# Editing an antibody against a Rhizobium DUF982 protein

The target is a DUF982 domain-containing protein from Rhizobium.

Target sequence: MSKYLWNRSVTVVTGENSHHVTINNTEQALKFLLREWPTGKADRVHAMAKKTLISTYHSQGSVDEACDAFLAAAVSAGIVVRD

Starting antibody Fv, with heavy (HC) and light (LC) chains each numbered sequentially: VH: QVQLQESGPGLVKPSETLSLTCTVSGGSISSRGSFLGWIRQPPGKGLEWIGSILFGKFIYYNPSLKSRVTISVDTSKNQFSLKMNSMTAADTAVYYCARVTPYYDSSSGYRIVGGFQYWGQGTLVTVSS VL: QSALTQPPSVSGAPGQRVAISCTGSSANIGGNMYVHWYQQLPRTAPKLLIYGDDKRPSGVPDRFSGSQSGTSASLVITGLQPEDEADYFCQSFDDIDLSDVFGTGTKVTVL

This is the structural model for those sequences.
Amino acid sequence: MSKYLWNRSVTVVTGENSHHVTINNTEQALKFLLREWPTGKADRVHAMAKKTLISTYHSQGSVDEACDAFLAAAVSAGIVVRD
Amino acid sequence: QVQLQESGPGLVKPSETLSLTCTVSGGSISSRGSFLGWIRQPPGKGLEWIGSILFGKFIYYNPSLKSRVTISVDTSKNQFSLKMNSMTAADTAVYYCARVTPYYDSSSGYRIVGGFQYWGQGTLVTVSS
Amino acid sequence: QSALTQPPSVSGAPGQRVAISCTGSSANIGGNMYVHWYQQLPRTAPKLLIYGDDKRPSGVPDRFSGSQSGTSASLVITGLQPEDEADYFCQSFDDIDLSDVFGTGTKVTVL
Repeated sequence: MSKYLWNRSVTVVTGENSHHVTINNTEQALKFLLREWPTGKADRVHAMAKKTLISTYHSQGSVDEACDAFLAAAVSAGIVVRD
Repeated sequence: QVQLQESGPGLVKPSETLSLTCTVSGGSISSRGSFLGWIRQPPGKGLEWIGSILFGKFIYYNPSLKSRVTISVDTSKNQFSLKMNSMTAADTAVYYCARVTPYYDSSSGYRIVGGFQYWGQGTLVTVSS
Repeated sequence: QSALTQPPSVSGAPGQRVAISCTGSSANIGGNMYVHWYQQLPRTAPKLLIYGDDKRPSGVPDRFSGSQSGTSASLVITGLQPEDEADYFCQSFDDIDLSDVFGTGTKVTVL
């Protein structure tokens, strides 16, 4: 649905050898944070992004907020490949 | 070396707005992994987190203070600011700005947002009639 | 937005071992959030002493150590020195309130 599709994509690296994942919407971002983020301890930025994505996934008109929250976590973790 | 310095009035009347500025030298507030915060400490008491800004862009607030707090940034001056409305005697405290330094977690390869490593010297704000 | 619980004070003689507990909840320490520790000397800003549960910044002596288990964390000072007399605060993140939370603080007295 268009409210979950972002105006841009975010490509992140996962795993030890530069496996790339491209995130285009809020559902993909949330799945990545829940399933593909390294297990173990979370920092405050990961926790903030997860809660923001859950909230915006269930609400209308929050695509930019969801994208910004995921981007903040991905940049903070140093896993963004390109913009 | 990284230094932070708070500036602003030391005395505020009840119901008025506190305005403080933190000037950062020796490092950009908009760099990746930069996490800057405001923390306060009433005299003889513990530390309370007020809010933070990441990369000069993403802002998070203590929910108990959120309705009356605004954090803003001026990246050209390498400064970030705190405004707190409706000040009361309970808001009398030393106000600190502080910066987190991230570190890499060797098991994941991800950067982790750590503790507040750099602190300003603090500024006492007294709320008094 | 509760504070993390610490004992108000602990004391020891020079050379002794002291431990400071920091107790949180499943919303913070027990939710796999990192714990950081700060030392605060009188009339000074806090100084980062331990980050990421158990890591020391450069310049912090190895007689300071941190650990975390369950909903609690601990700071241990071995070989207690007169200069260790200070207030100590733990800090974590609460993932329900999305806020940094500090401990209530512990005064360490060197006898």

All structures and binding effects described here are predicted by computation, not measured in a laboratory.

## Step 1

Problem: HC Ser108 grazes target Pro38, while LC Tyr34 rests on target Lys41, Ala42 and Asp43. What do HC S108L and LC Y34Q do?

Solution: Computed binding hardly moves, so the starting design remains the parent, the design that receives the next edits. The leucine meets target Gly40, and the glutamine hydrogen-bonds to the backbone of Ala42, perhaps offsetting the lost ring.

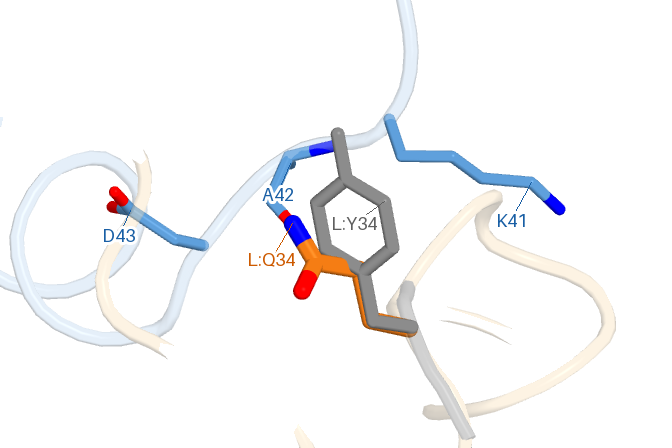
LC Y34Q, with the old side chain gray, the new one orange, and target Lys41, Ala42 and Asp43 blue. The close-ups each come from a single predicted structure, whose polar contacts are dashed; a bond that most other predictions lack is treated as absent in the text.

## Step 2

Problem: LC Gln91 brushes target Arg44, and the backbone of LC Ile96 hydrogen-bonds to target Lys51. How do LC Q91R and LC I96L fare?

Solution: They are predicted to weaken binding greatly and are dropped. No reliable bound arrangement emerges, so contacts cannot explain the loss. Repulsion between the new arginine and target Arg44 is one possibility.

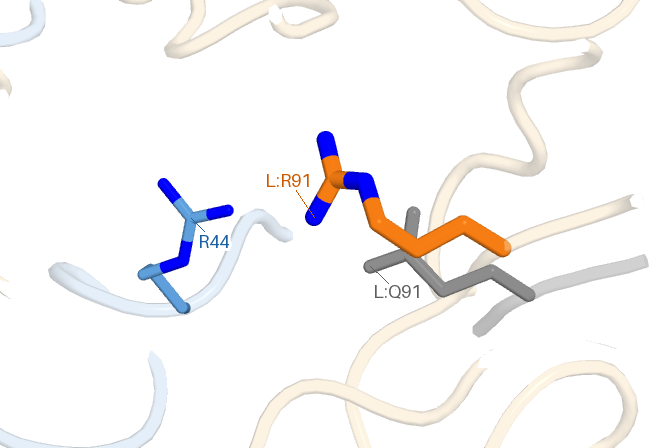
LC Q91R beside target Arg44.

## Step 3

Problem: HC Tyr110 lies against target Trp37, Pro38, Ala77 and Ile79, and LC Asp53 forms a salt bridge with target Lys41. What follows from HC Y110S and LC D53Y?

Solution: Expected affinity is about the same, and the parent stays. The serine keeps only target Ala77. The new tyrosine lies along Lys41 and hydrogen-bonds to it, which may compensate for the lost bridge and for hydrogen bonds lost by LC Asn32 and LC Gln68.

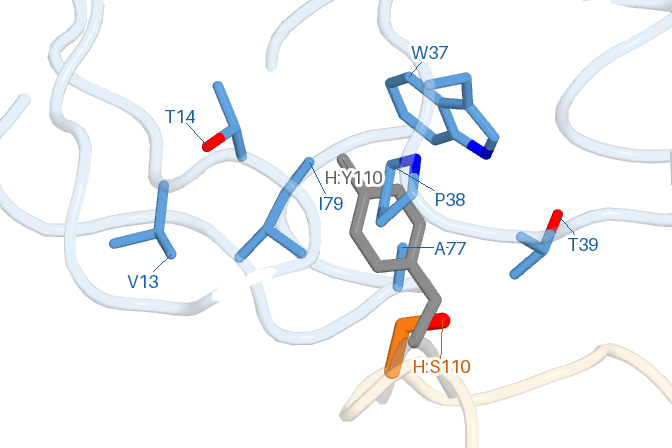
HC Y110S near target Trp37, Pro38, Ala77 and Ile79.

## Step 4

Problem: HC Phe55 contacts Ala72 and Val75 on a target helix, and the backbone of HC Gly114 hydrogen-bonds to target Arg44. What happens with HC F55W and HC G114D?

Solution: Computed binding holds roughly level, so neither edit is kept. The tryptophan contacts target Leu71 and Val75, and the aspartate forms a salt bridge with Arg44. Both seem to trade one interaction for another.

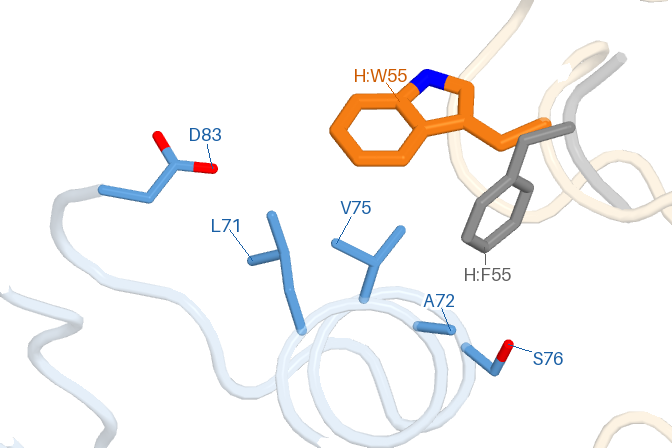
HC F55W near target Leu71, Ala72 and Val75.

## Step 5

Problem: HC Ser108 sits at the edge of target Pro38, and LC Ile96 bonds through its backbone to target Lys51. What is the effect of HC S108V and LC I96N?

Solution: Little change in affinity is expected, and the parent stands. The valine only skims target Thr39 and Lys41, and the asparagine has no lasting contact, suggesting that the Lys51 bond is dispensable.

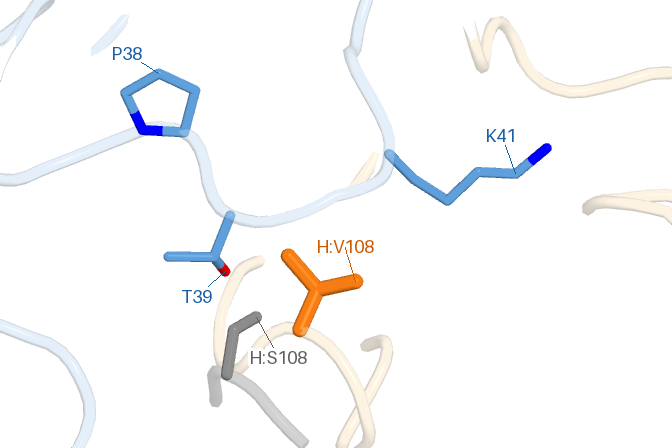
HC S108V with target Pro38, Thr39 and Lys41.

## Step 6

Problem: LC Asp53 and LC Asp100 form salt bridges with target Lys41 and Arg44, respectively. Where do LC D53N and LC D100Y lead?

Solution: Computed binding goes down sharply, and the pair is discarded. The complex is too uncertain to read contacts from. Both edits remove a negative charge, but step 3 tolerated losing LC Asp53, so suspicion falls more on LC D100Y.

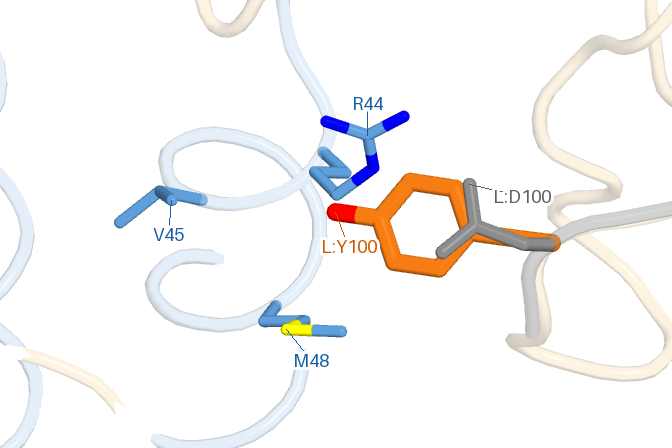
LC D100Y, overlaid on the parent's pose, with target Arg44, Val45 and Met48.

## Step 7

Problem: HC Gly114 makes a backbone hydrogen bond to target Arg44, and LC Phe93 covers target Arg44, Ala47 and Met48. What comes of HC G114D with LC F93L?

Solution: Predicted binding is essentially unchanged, and the parent is retained. The aspartate again pairs with target Arg44, now the leucine's only partner. A new salt bridge from LC Asp95 to target Lys50 may help balance the reduced packing.

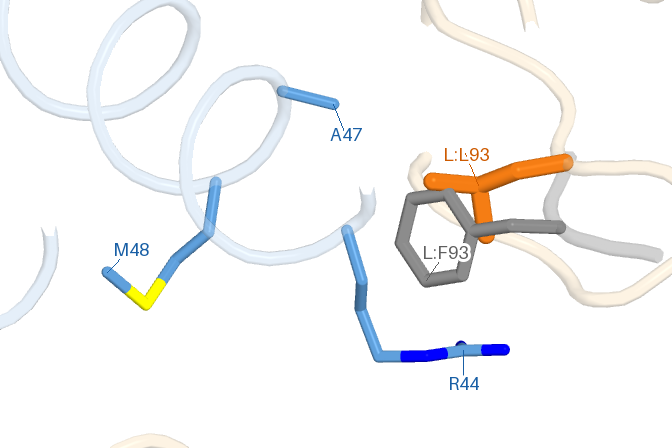
LC F93L with target Arg44, Ala47 and Met48.

## Step 8

Problem: HC Leu54 touches target Val45, while LC Asp100 pairs with target Arg44. How does the design respond to HC L54F and LC D100Q?

Solution: The edits are expected to reduce affinity severely and are rejected. With no dependable placement on the target, the cause is uncertain. Glutamine lacks the charge for the salt bridge, and phenylalanine might crowd target Val45.

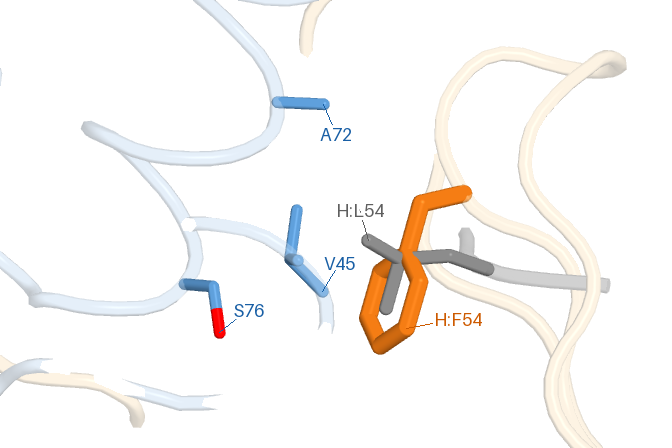
HC L54F with target Val45, Ala72 and Ser76.

## Step 9

Problem: HC Phe58 rests on target Asp68 and Ala72, and HC Tyr110 on target Trp37, Pro38, Ala77 and Ile79. What do HC F58Y and HC Y110S bring?

Solution: Computed binding goes up, and this variant becomes the parent. HC Tyr58 lightly brushes target Met48, Asp68, Ala69 and Ala72, while the serine keeps Pro38 and Ala77. These lighter contacts do not explain the gain. It may arise elsewhere, as LC Met33 reaches target Ala47 and LC Asp95 bridges to target Lys50.

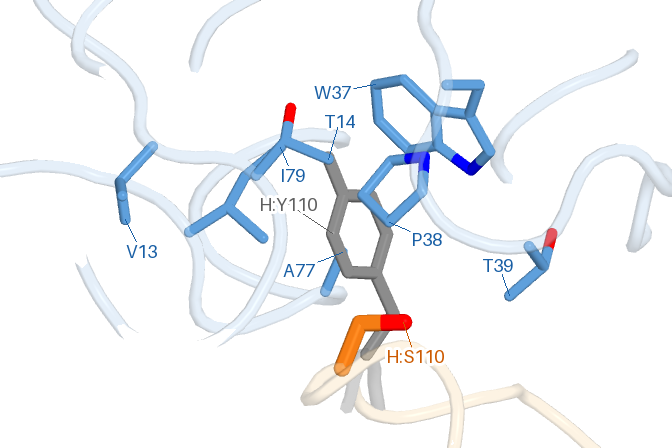
HC Y110S among target Trp37, Pro38, Ala77 and Ile79.

## Step 10

Problem: LC Tyr34 lies along the target loop from Lys41 to Asp43, and LC Asp100 pairs with target Arg44. What results from LC Y34E and LC D100E?

Solution: Together they are predicted to weaken binding markedly, so the parent stays. LC Glu100 keeps the salt bridge, but LC Glu34 finds no stable partner and the antibody shifts. A carboxylate probably replaces the ring poorly, especially near acidic target Asp43, though the longer side chain at LC 100 may also contribute.

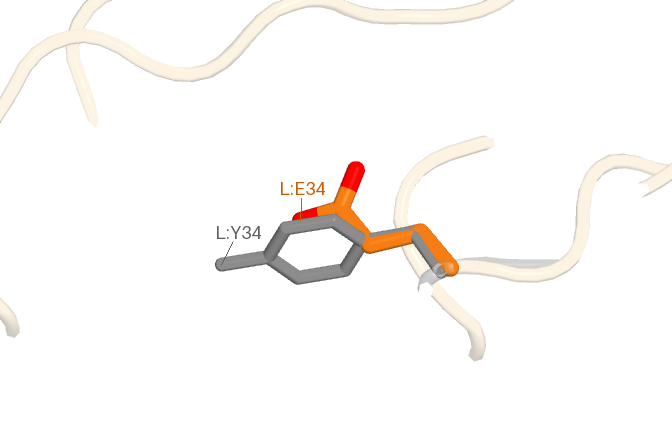
LC Y34E, with the parent overlaid on the new pose and no target residue close enough to draw.

## Step 11

Problem: HC Gly115 just reaches target Arg44, and LC Tyr34 covers target Lys41, Ala42 and Asp43. What about HC G115E with LC Y34N?

Solution: Computed binding goes down, and both edits are set aside. The glutamate only grazes target Arg44, the asparagine only grazes Asp43, and the antibody shifts. Asparagine may be too short to hold this loop as glutamine did in step 1.

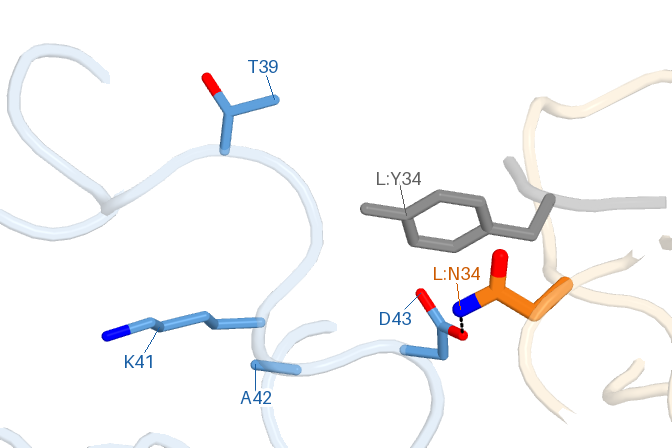
LC Y34N near target Lys41, Ala42 and Asp43.

## Step 12

Problem: In this parent, HC Phe55 sits against target Val45, Ala72 and Ser76, and HC Val100 skims target Arg44. How do HC F55Y and HC V100T compare?

Solution: They are expected to reduce affinity and are not kept. The threonine still skims target Arg44, but the tyrosine moves to Val75. Its hydroxyl may suit the largely nonpolar patch around Val45 and Ala72 poorly.

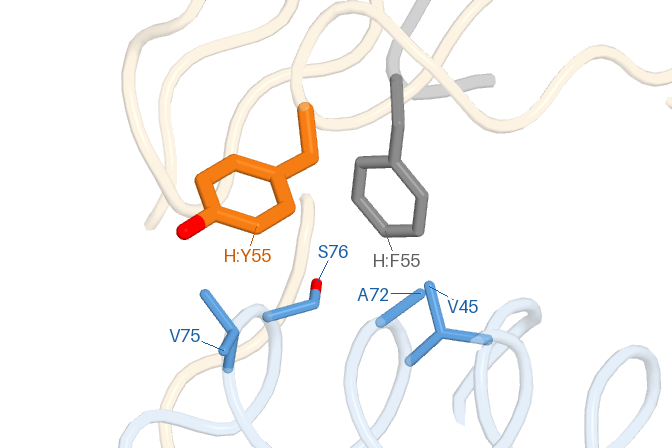
HC F55Y with target Val45, Ala72, Val75 and Ser76.

## Step 13

Problem: HC Tyr60 leans on target Met48, and LC Met33 on target Ala42 and Ala47. What do HC Y60W and LC M33N do?

Solution: Computed binding goes down steeply, leaving the parent in place. The tryptophan keeps target Met48, but the asparagine scarcely reaches Lys41 and Ala42. Neighbouring LC Tyr34 also loses target Ala42 and Asp43, so a loosened hold on that loop is a plausible cause.

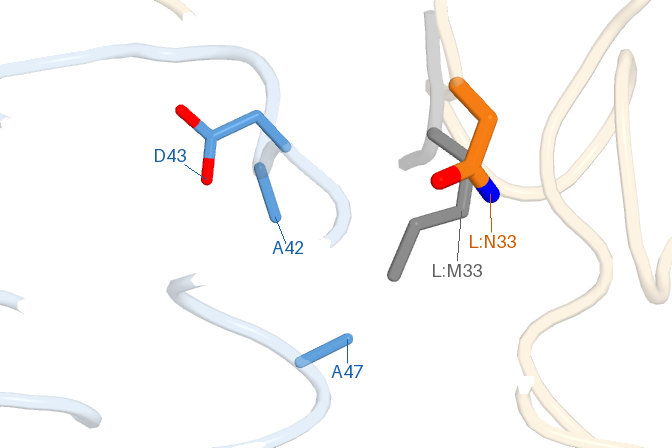
LC M33N with target Ala42, Asp43 and Ala47.

## Step 14

Problem: HC Ser110 contacts target Pro38 and Ala77, while LC Gln91 borders target Arg44. What follows from HC S110M and LC Q91K?

Solution: This pair is predicted to weaken binding and is dropped. The methionine adds target Trp37, but the lysine makes no persistent contact, and HC Gly114 loses its hydrogen bond to target Arg44. Replacing the glutamine may disturb the site around that arginine.

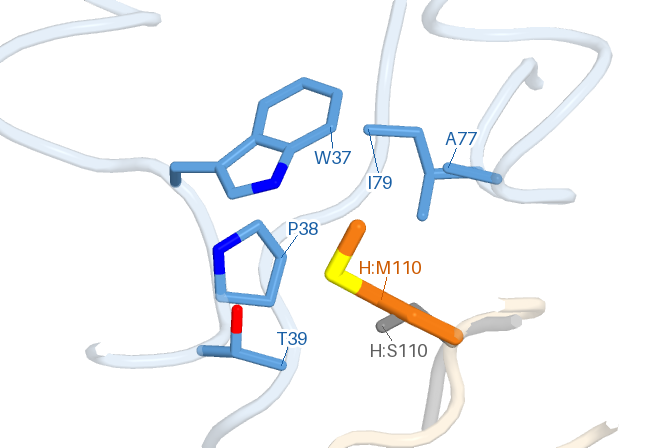
HC S110M near target Trp37, Pro38 and Ala77.

## Step 15

Problem: HC Phe55 contacts target Val45, Ala72 and Ser76, and HC Tyr58 brushes target Met48, Asp68, Ala69 and Ala72. What happens with HC F55L and HC Y58W?

Solution: The edits are expected to enhance affinity, and both enter the parent. The leucine keeps target Val45 and Ala72. The tryptophan settles against Met48, Ala49 and Ala69 and hydrogen-bonds to Thr52. Its broad ring and NH donor seem suited to this helical surface, and the smaller leucine may make room, but their contributions cannot be separated.

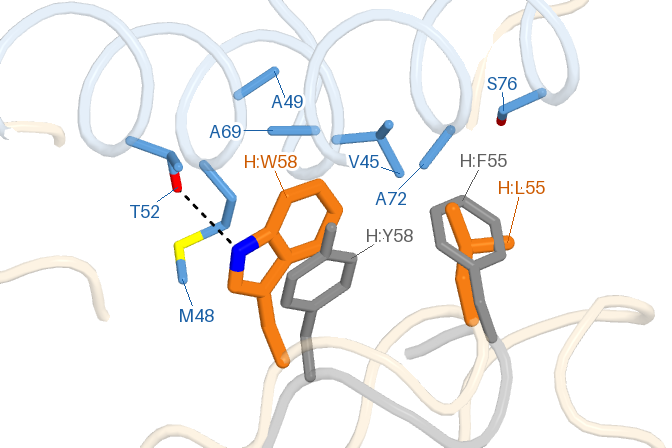
HC Y58W and HC F55L with target Val45, Met48, Ala49, Thr52, Ala69 and Ala72.

## Step 16

Problem: HC Asp105 has slight contact with target Thr39, as LC Gln91 does with target Arg44. How do HC D105L and LC Q91M fare?

Solution: Computed binding goes down, so the parent is unchanged. The leucine presses on target Thr39, and the methionine stays marginal to Arg44. HC Ser108 and HC Ser110 both lose contacts, which may outweigh what the leucine adds.

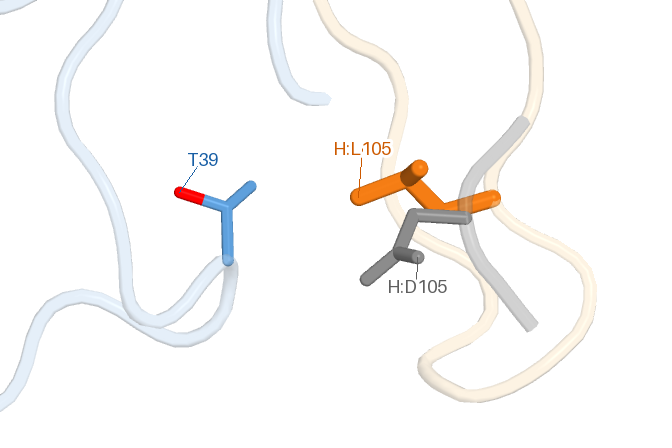
HC D105L beside target Thr39.

## Step 17

Problem: HC Trp58 covers target Met48, Ala49 and Ala69 and bonds to Thr52, while LC Met33 touches target Ala42. What comes of HC W58Y and LC M33Y?

Solution: They are predicted to weaken binding substantially, and neither is kept. LC Tyr33 spreads over target Ala42, Asp43 and Ala47, but HC Tyr58 holds only target Ala72. Losing the tryptophan's contacts probably matters, although the bulkier LC residue may share the blame.

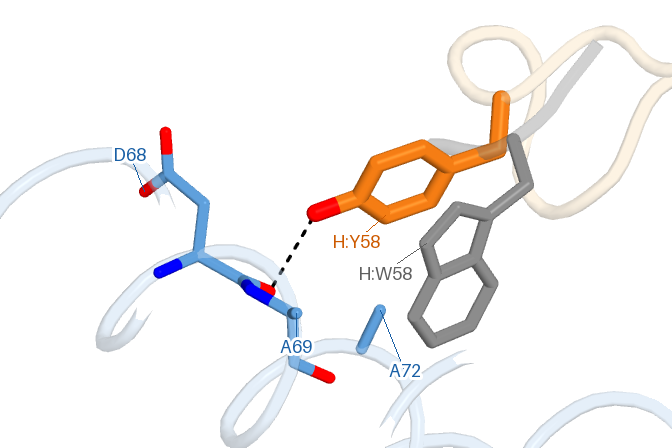
HC W58Y, with the parent overlaid on the new pose, near target Asp68, Ala69 and Ala72.

## Step 18

Problem: HC Leu55 rests on target Val45 and Ala72, and HC Trp58 engages target Met48, Ala49, Thr52 and Ala69. What is the effect of HC L55N and HC W58Y?

Solution: The pair is expected to reduce affinity, so the parent stands. The asparagine only grazes target Ala72, which is also the tyrosine's sole contact, and HC Lys57 leaves target Ala69 and Ala72. Thinner nonpolar packing on the helices is the likely reason.

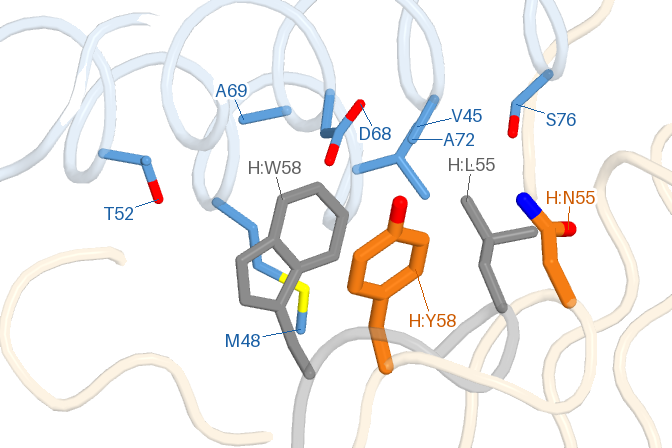
HC W58Y and HC L55N with target Val45, Met48, Thr52, Ala69 and Ala72.

## What the predictions favor

The best design comes from step 15, and its computed binding is far above the start's. It carries HC F55L, HC F58W (by way of tyrosine) and HC Y110S, and its interface is predicted with confidence.

Final sequence: VH: QVQLQESGPGLVKPSETLSLTCTVSGGSISSRGSFLGWIRQPPGKGLEWIGSILLGKWIYYNPSLKSRVTISVDTSKNQFSLKMNSMTAADTAVYYCARVTPYYDSSSGSRIVGGFQYWGQGTLVTVSS VL: QSALTQPPSVSGAPGQRVAISCTGSSANIGGNMYVHWYQQLPRTAPKLLIYGDDKRPSGVPDRFSGSQSGTSASLVITGLQPEDEADYFCQSFDDIDLSDVFGTGTKVTVL

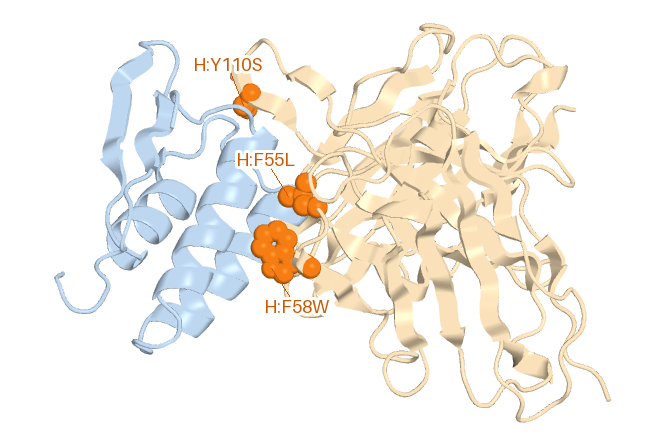
The final complex, with the target pale blue, the antibody pale orange and side chains that differ from the start as orange spheres.

Because edits came in pairs, preferences at single positions are inferences. On the target's helices, the predictions favor nonpolar packing: tryptophan at HC 58, spanning target Met48 and Ala69 and bonding to Thr52, beside leucine at HC 55. Variants with tyrosine or asparagine at HC 55 lost ground.

Around target Arg44, they favor aspartate at LC 100 for the salt bridge and glutamine at LC 91. Every variant replacing either had weaker predicted binding, even with glutamate at LC 100. Along the target loop from Lys41 to Asp43, they favor methionine at LC 33 and tyrosine at LC 34, where glutamine was also tolerated.

HC Arg111, HC Val113 and HC Gly114 supply hydrogen bonds in both the starting and final designs, while a small serine suffices at HC 110. The predictions argue against adding positive charge near target Arg44, removing its acidic partner, placing glutamate or asparagine at LC 34, or giving up the tryptophan at HC 58.